# Nanobody swaps against ribosomal protein uL24

The surface this nanobody covers on uL24, a protein of the bacterial large ribosomal subunit, is part strand and part loop. The strands offer a leucine, an isoleucine, a glutamate and a lysine. The loops add a short segment containing proline and cysteines, along with the end of the chain.

Target sequence: MKVKKGDLVKVIAGKDKGKEGKVLRVIPKENKVIVENVRIVKRHQRPTQRLREGGIIEREAPIDASNVMVICPSCNKPTRIGYRFMEEKKVRFCKKCGEIVDKV

Starting nanobody: QVQLQESGGGLVQPGGSLRLSCAASGSLSSFNIMGWYRQVPGKERELVATISRRGVTNFADSARGRFTISRGNAKNTVYLQMNNLKPEDTAVYYCWSRDFGYSAYQTWGQGTQVTVSS

This is the structural model for those sequences.
Amino acid sequence: MKVKKGDLVKVIAGKDKGKEGKVLRVIPKENKVIVENVRIVKRHQRPTQRLREGGIIEREAPIDASNVMVICPSCNKPTRIGYRFMEEKKVRFCKKCGEIVDKV
Amino acid sequence: QVQLQESGGGLVQPGGSLRLSCAASGSLSSFNIMGWYRQVPGKERELVATISRRGVTNFADSARGRFTISRGNAKNTVYLQMNNLKPEDTAVYYCWSRDFGYSAYQTWGQGTQVTVSS
């Protein structure tokens, strides 16, 4: 996937459009990402015989990776990602400013 | 946590120059951007210039060619050199930073007034 854990991304589609957040996890098999403070869902834990008190749990739900763009750490703009090789390592680069976006 | 302190604002005649400074205290990762935004009362803050820790700059069209931005040797201080100032440059100038390392959140300074008037 072009998006990696730890990237800052901007949501470009859907009800969270315009929000920015850090990628907490990627789910490559589904082409999905979990983004900090994006798509917060509440889950009620219903009372049961063993658990007499329910609760509310909030967490980020996965979103389609096509709905986000990486924010370049050099130019601070949402950008498409390209690939190039440097010393036989494949690295990501920002298509807007040309700088490498991977942490070294 | 990082804190930003601006200095260097003031009153200047059209065509004049000012140099703004911003010092960051606290921790910045090696993966950050610093820069300047400005705000005229009643309007939204607008970008002026940014500079990455590696020296990559970005300028708003209104600043391109007239302003330069640099970082000090320790990378915790950023400078905005403003030349050929116009009355339209009158605003409160805010130092700004974004850390792409640990938290990725933005930090703002308190602002310094720049007034360009005869």

Numbering is sequential along each chain and follows no antibody scheme. All structures and effects on binding here are computed rather than measured, and may be mistaken.

The binder's CDR1 loop starts against target Pro73, Ser74, Asn76 and Lys103, and CDR2 meets target Ser74 and Glu99. CDR3 reaches from target Leu8, Glu20 and Lys22 across to Asn76. Every swap is made in the binder, and each variant is built on and compared with the working design, the best one so far.

## V56K + Y105T

Q: What follows from lysine at CDR2 position 56 and threonine at CDR3 position 105?

A: The modelled interface improves, and both swaps enter the working design. Lys56 rests against target Ser74 and Glu99 as valine did, while position 105 has no lasting contact in either form. Binder Arg54 loses its salt bridge to Glu99. Lysine may suit that acidic neighbour, but the contacts do not explain the gain.

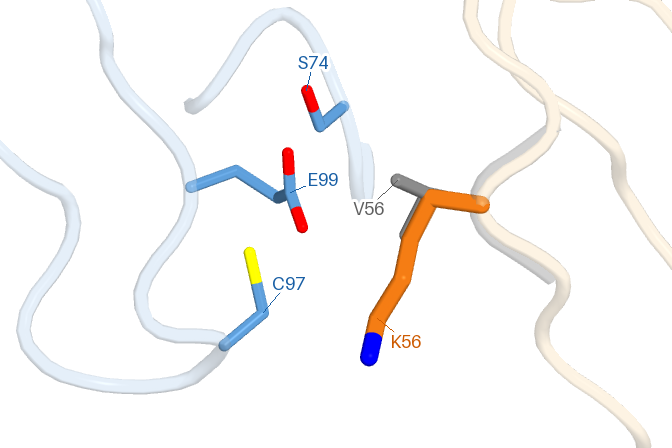
V56K beside target Ser74, Cys97 and Glu99, with the old side chain gray, the new one orange and target residues blue. These views use one predicted model apiece and draw its polar contacts as dashes; the description keeps to bonds found in a majority of the models.

## R98K + G101R

Q: How does CDR3 fare with lysine at 98 and arginine at 101?

A: It is far inferior by the score, and the pair is dropped. Arg98 lay against target Leu8, formed a salt bridge with Glu20 and hydrogen-bonded to Asn76, while Gly101 only grazed target Lys22. The variant cannot be placed reliably on the target, and either swap could be responsible.

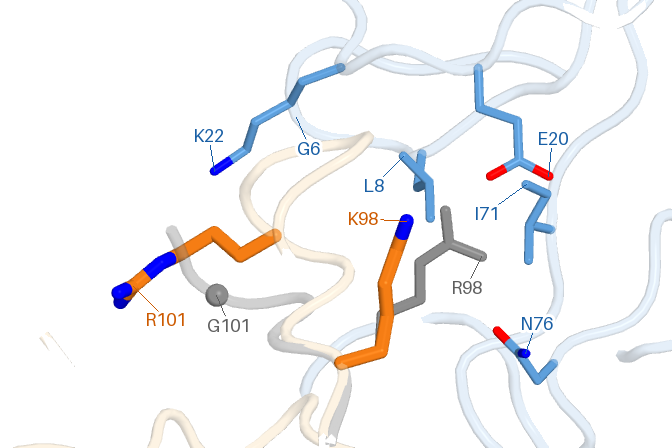
R98K + G101R laid onto the earlier pose, with target Gly6, Leu8, Glu20, Lys22, Ile71 and Asn76.

## R98K

Q: What does R98K do alone?

A: It is predicted to diminish binding, so Arg98 stays. Lysine still touches target Leu8, pairs with Glu20 and hydrogen-bonds to Asn76, against which it also packs. Positive charge alone seems insufficient. Arginine's flat guanidinium group may span the two polar partners with better geometry than lysine's single amino group.

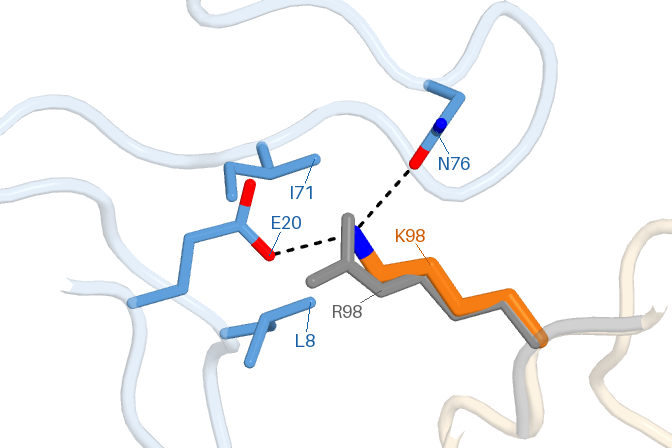
R98K with target Leu8, Glu20, Ile71 and Asn76.

## I33L + Y102G

Q: What comes of leucine at CDR1 position 33 and glycine at CDR3 position 102?

A: The pair is predicted to boost binding and is carried forward. In the working design Ile33 touched target Ser74 and Cys75, whereas Leu33 meets Pro73, Ser74 and Asn76. Gly102 keeps the backbone hydrogen bond to target Lys22, which needs no tyrosine ring.

New hydrogen bonds join binder Tyr37 to target Asn76, binder Thr50 to the Ser74 backbone, and the backbone of binder Phe100 to Lys22, although binder Ser52 leaves Ser74. The loops may settle more comfortably, but neither swap can take sole credit.

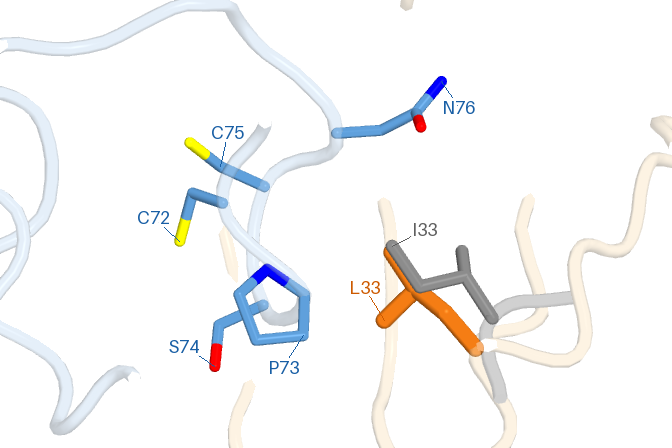
I33L beside the target segment from Cys72 to Asn76.

## R98L + G102Y

Q: What if position 98 becomes leucine and tyrosine returns to 102?

A: The modelled interface deteriorates sharply, and neither swap is kept. No dependable binding arrangement emerges. Leucine cannot reproduce Arg98's bonds to target Glu20 and Asn76. Since tyrosine at 102 previously supported the same backbone bond to target Lys22 as glycine, losing arginine is the likelier main cause.

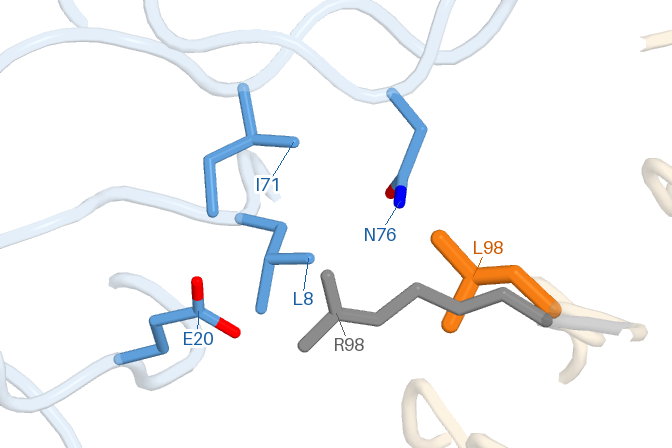
R98L laid onto the earlier pose, with target Leu8, Glu20, Ile71 and Asn76.

## K56F + R98H

Q: How do phenylalanine at 56 and histidine at 98 compare with the working design?

A: They are predicted to diminish binding greatly and are discarded. Lys56 had touched target Glu99, but the variant's placement is too uncertain to assign new contacts. Histidine is shorter than arginine and mostly uncharged, so it probably serves target Glu20 and Asn76 poorly, though K56F may contribute.

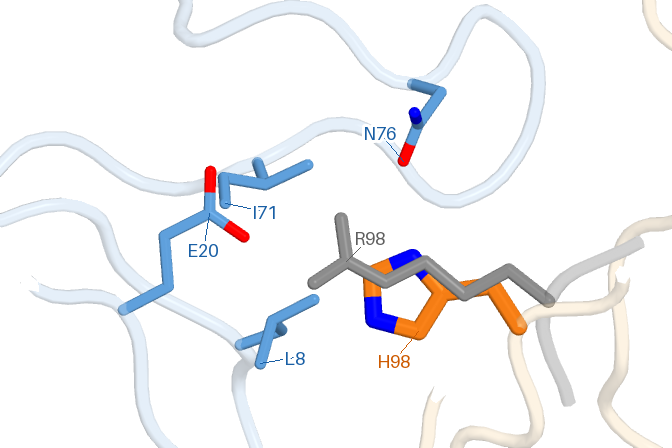
R98H with target Leu8, Glu20, Ile71 and Asn76.

## F100L

Q: What happens when leucine replaces Phe100 in CDR3?

A: This single swap is far inferior by the score, so Phe100 remains. Its ring covered target Leu8, Ile71, Cys72 and Pro73 while its backbone bonded to Lys22. With leucine, the model finds no convincing fit. This nonpolar patch appears to need the breadth of a flat ring as well as hydrophobicity.

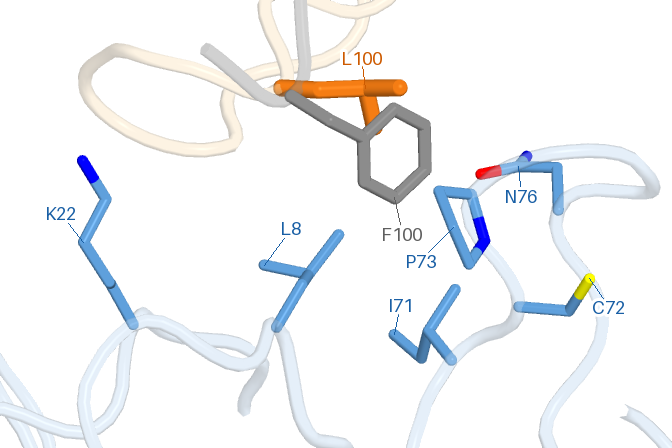
F100L with target Leu8, Lys22, Ile71, Cys72, Pro73 and Asn76.

## S30D + A104P

Q: What is the effect of aspartate at CDR1 position 30 and proline at CDR3 position 104?

A: Predicted binding is about the same, and the working design stands. Position 30 forms no stable contact either way. Pro104 keeps alanine's contact with target Leu8 and adds Lys22, but the hydrogen bonds from binder Tyr37, Thr50 and Phe100 disappear. Gains and losses may cancel.

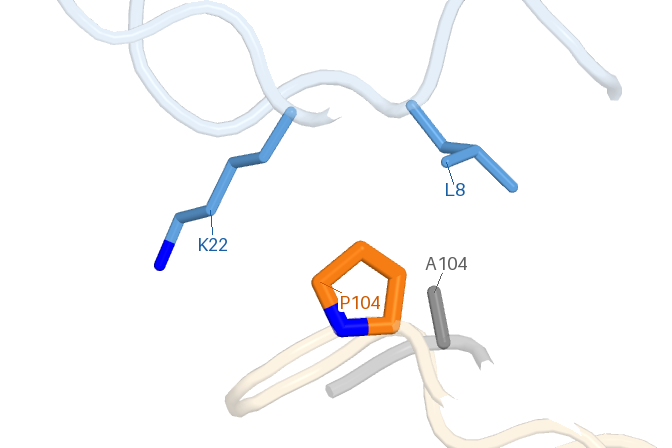
A104P with target Leu8 and Lys22.

## K56L

Q: What does exchanging Lys56 for uncharged leucine do?

A: The modelled interface holds level, and lysine is retained. Lys56 rested against target Glu99, which leucine only brushes. Giving up both the charge and most of the contact without a clear cost suggests that this pairing contributes little.

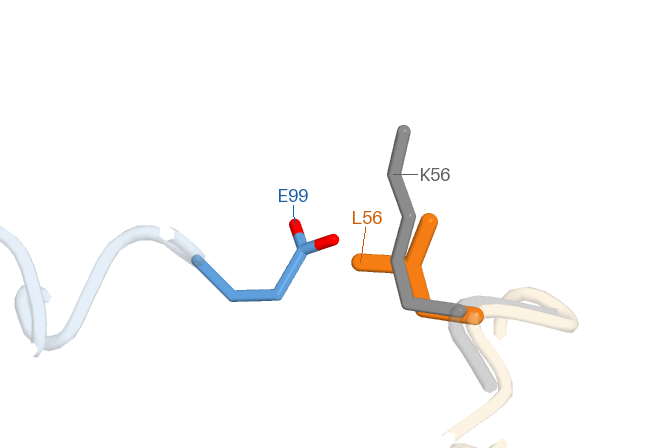
K56L with target Glu99.

## L33Y + F100E

Q: How does the design respond to tyrosine at 33 and glutamate at 100?

A: The modelled interface deteriorates severely, and both swaps are set aside. Leu33 had fitted against target Pro73, Ser74 and Asn76, with Phe100 on the adjoining nonpolar patch. The variant has no trustworthy placement. A carboxylate would be costly to bury on that patch, and tyrosine may also crowd the target loop.

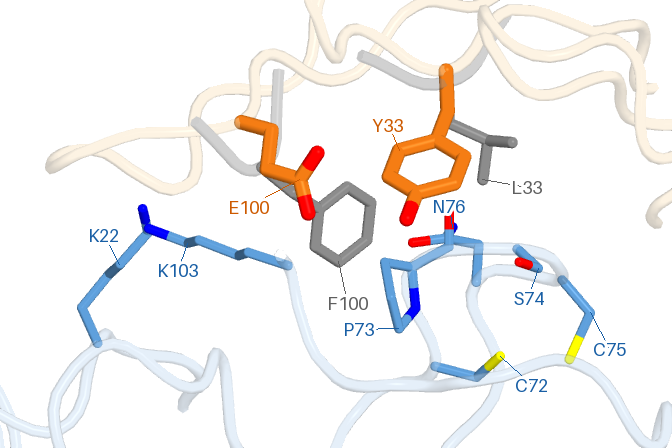
L33Y + F100E laid onto the earlier pose, with target Lys22, Cys72 through Asn76, and Lys103.

## R53H

Q: What results from histidine in place of Arg53 in CDR2?

A: The variant is superior by the score and becomes the working design. Arg53 had no consistent partner, whereas His53 hydrogen-bonds to the backbone of target Lys103. Binder Ser52 regains target Ser74, while binder Tyr37 and Thr50 lose their hydrogen bonds. A compact, mostly neutral ring plausibly sits beside a lysine more easily than a long, positive side chain does.

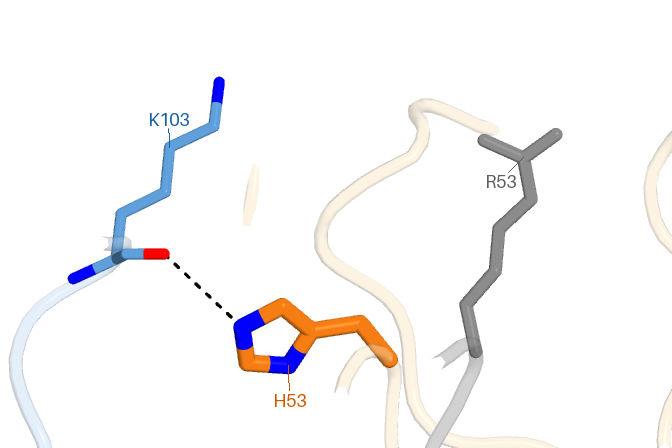
R53H with target Lys103.

## F100R + G101R

Q: What do adjacent arginines at 100 and 101 bring?

A: They are predicted to diminish binding substantially and are not adopted. Arg100 still touches target Leu8 and Pro73, keeps the backbone bond to Lys22 and adds a hydrogen bond to the Ile71 backbone, but it no longer packs against Ile71 or Cys72. Arg101 also bonds to target Lys22 through its backbone.

Binder Tyr37, Leu47 and Thr50 gain contacts, while binder Phe31 and Ser52 lose theirs. The extra hydrogen bonds apparently cannot repay the lost aromatic packing.

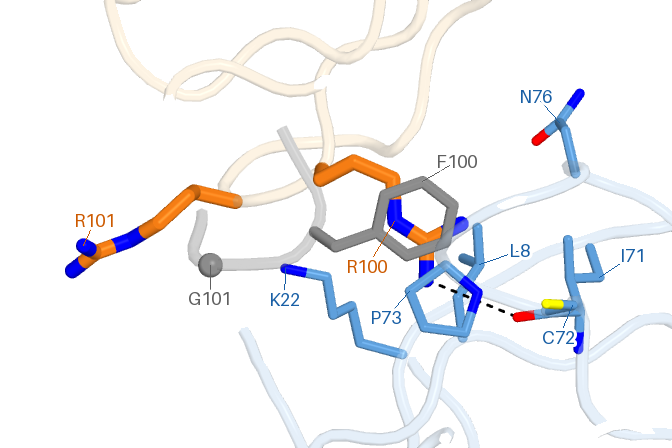
F100R + G101R with target Leu8, Lys22, Ile71, Cys72, Pro73 and Asn76.

## R54N + S103M

Q: Where do asparagine at CDR2 position 54 and methionine at CDR3 position 103 leave the design?

A: It is inferior by the score, so the working design is unchanged. Arg54 skimmed target Glu99, Ile100 and Val104, and asparagine skims only Glu99. Position 103 trades a faint contact with target Lys22 for one with Glu36, and binder Ala104 gains Lys22. These marginal changes do not clearly explain the decline.

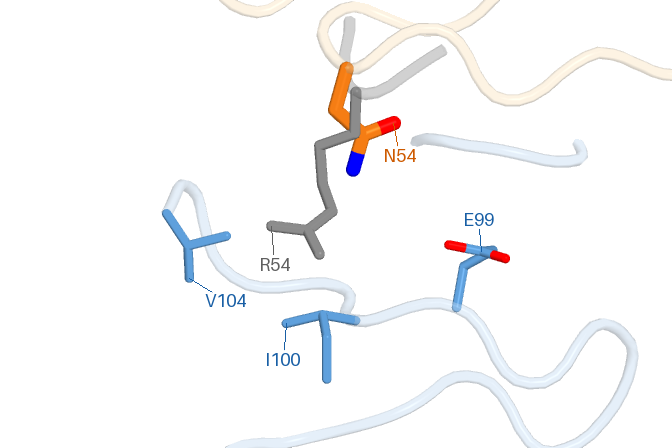
R54N with target Glu99, Ile100 and Val104.

## L33S + W96N

Q: What happens with smaller polar residues at 33 and 96?

A: The modelled interface deteriorates greatly, and the pair is rejected. Leu33 contacted target Ser74 and Asn76, and Trp96 in CDR3 also leaned on Asn76. The variant settles into no reliable orientation. Shrinking both side chains probably removes support around the target loop, though their separate effects are unknown.

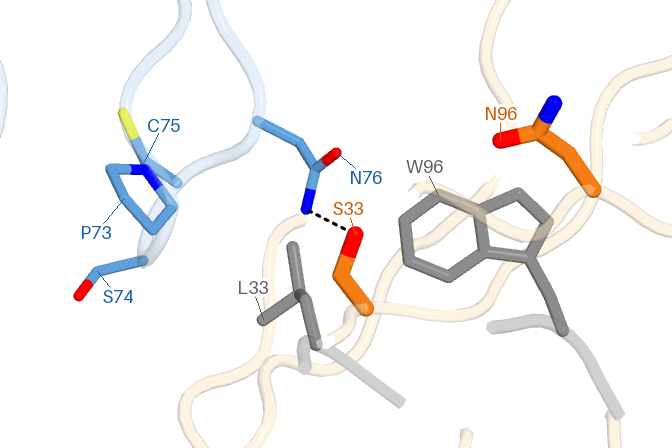
L33S + W96N with target Pro73, Ser74, Cys75 and Asn76.

## S103N

Q: How does asparagine compare with serine at binder position 103?

A: The two are about equal by the score, and serine stays. Each makes only glancing contact with target Lys22, consistent with an edge position where either small polar side chain will do.

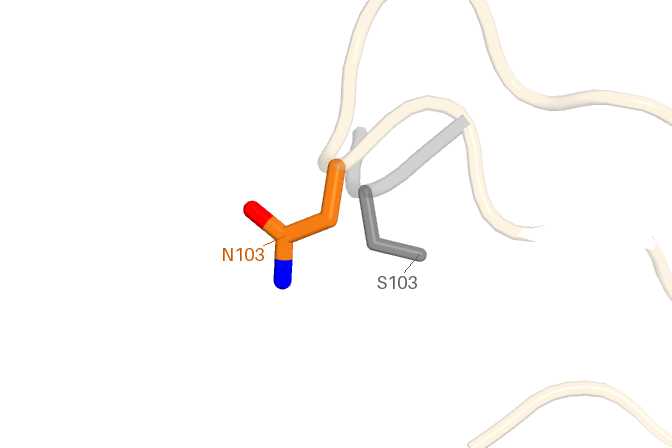
S103N, with no target residue close enough to be drawn.

## N58H + F100I

Q: What follows from histidine at CDR2 position 58 and isoleucine at 100?

A: A large drop in binding is predicted, and neither swap is retained. The binder shifts, with Ile100 touching target Val104 instead of the patch that phenylalanine covered. His58 lies against target Ser74, Cys75 and Cys97, replacing asparagine's hydrogen bond to the Ser74 backbone.

Among other rearrangements, binder Phe31 loses target Pro73 and Lys103. Given the F100L result, removal of the ring is the likelier cause.

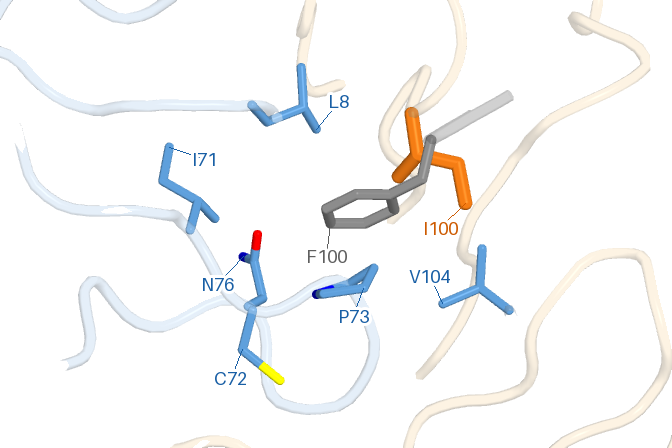
F100I with target Leu8, Ile71, Cys72, Pro73, Asn76 and Val104.

## L33F + G102W

Q: How do aromatic side chains at 33 and 102 fare?

A: The variant is far inferior by the score and is left behind. Leu33 had met target Ser74 and Asn76, and the Gly102 backbone had bonded to target Lys22. The new complex is too uncertain to show what replaces these contacts. Crowding is plausible at either site, although position 102 accommodated tyrosine earlier.

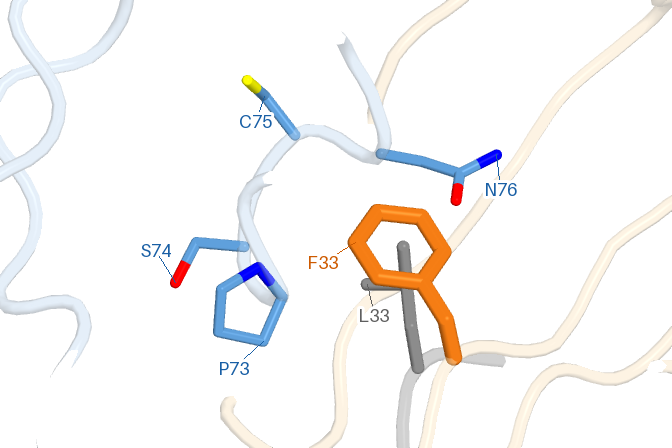
L33F with target Pro73, Ser74, Cys75 and Asn76.

## F31D + L33T

Q: What does CDR1 do with aspartate at 31 and threonine at 33?

A: The modelled interface deteriorates, so Phe31 and Leu33 remain. Asp31 forms a salt bridge with target Lys103, replacing the ring's packing against Pro73 and Lys103. Thr33 hydrogen-bonds to the target Pro73 backbone instead of resting on Ser74 and Asn76.

Binder Tyr37, Thr50 and Gln106 also gain hydrogen bonds, while Ser52 loses its contact. Polar groups must shed water to pair up, which may make these bonds worth less than the packing they replace.

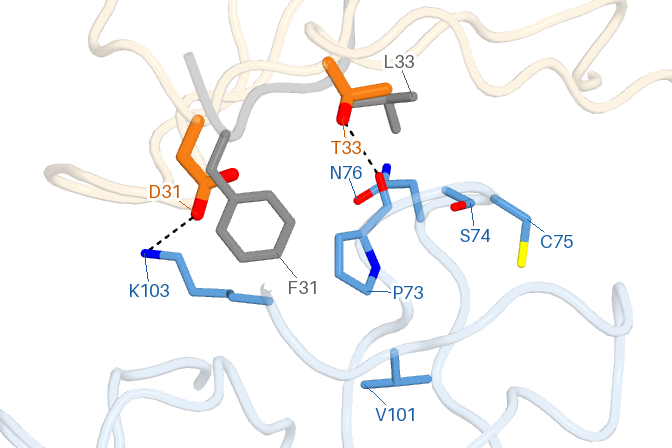
F31D + L33T with target Pro73 through Asn76, Val101 and Lys103.

## L33I + K56F

Q: What if isoleucine returns to 33 alongside phenylalanine at 56?

A: Predicted binding is essentially unchanged, and the working design is kept. Ile33 adds target Pro73 to leucine's contacts, Phe56 reaches target Ser74 and Cys97 as well as Glu99, and binder Ala104 gains Lys22. Wider contact brings no clear benefit. Unless the swaps offset each other, both are tolerated, which points to R98H as the main problem in K56F + R98H.

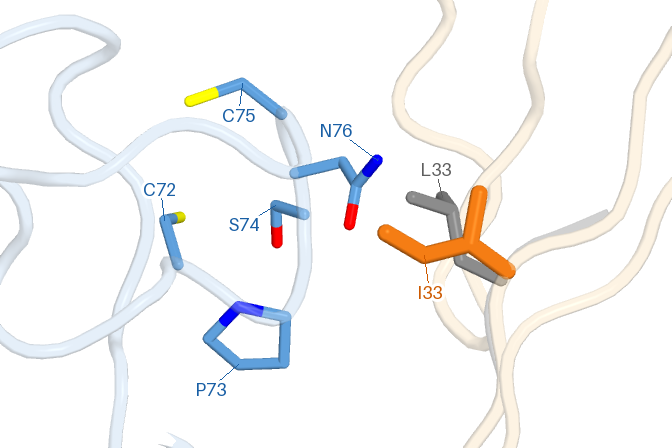
L33I beside the target segment from Cys72 to Asn76.

## The design with I33L + R53H + V56K + Y102G + Y105T

The best design overall carries these five swaps. It is far superior to the starting nanobody by the score, and its interface is predicted with moderate confidence.

Final sequence: QVQLQESGGGLVQPGGSLRLSCAASGSLSSFNLMGWYRQVPGKERELVATISHRGKTNFADSARGRFTISRGNAKNTVYLQMNNLKPEDTAVYYCWSRDFGGSATQTWGQGTQVTVSS

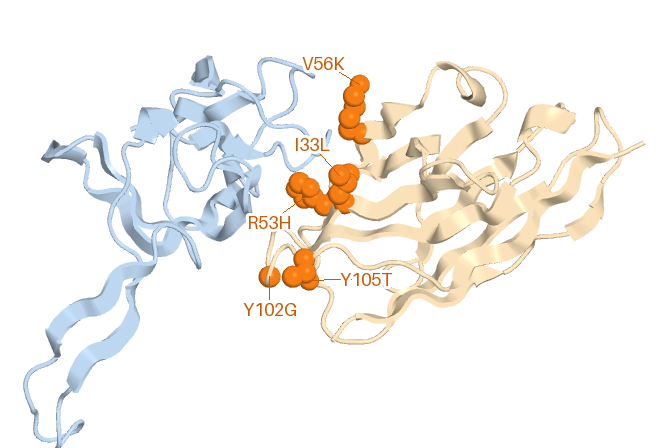
The whole final complex, with the target pale blue, the binder pale orange and side chains that differ from the start as orange spheres.

## What uL24 wants from a binder

The predictions favor two CDR3 anchors, each supported by a single swap. Binder Arg98 links target Leu8, Glu20 and Asn76, and even lysine falls short there. Binder Phe100 covers target Leu8, Ile71, Cys72 and Pro73, and every variant with an aliphatic or charged replacement fares much worse.

Around these anchors, the evidence comes mostly from paired swaps. It favors leucine or isoleucine at binder position 33, with aromatic Phe31 and Trp96 retained against the target loop. Binder position 102 bonds through its backbone, so glycine suffices. At binder position 53, histidine reaches the target Lys103 backbone and is the only swap predicted to boost binding on its own. Binder position 56 appears to accept charged or hydrophobic side chains.

The models argue against replacing Arg98 or Phe100, against aromatic or small polar residues at position 33, and against trading close nonpolar packing for extra hydrogen bonds or salt bridges.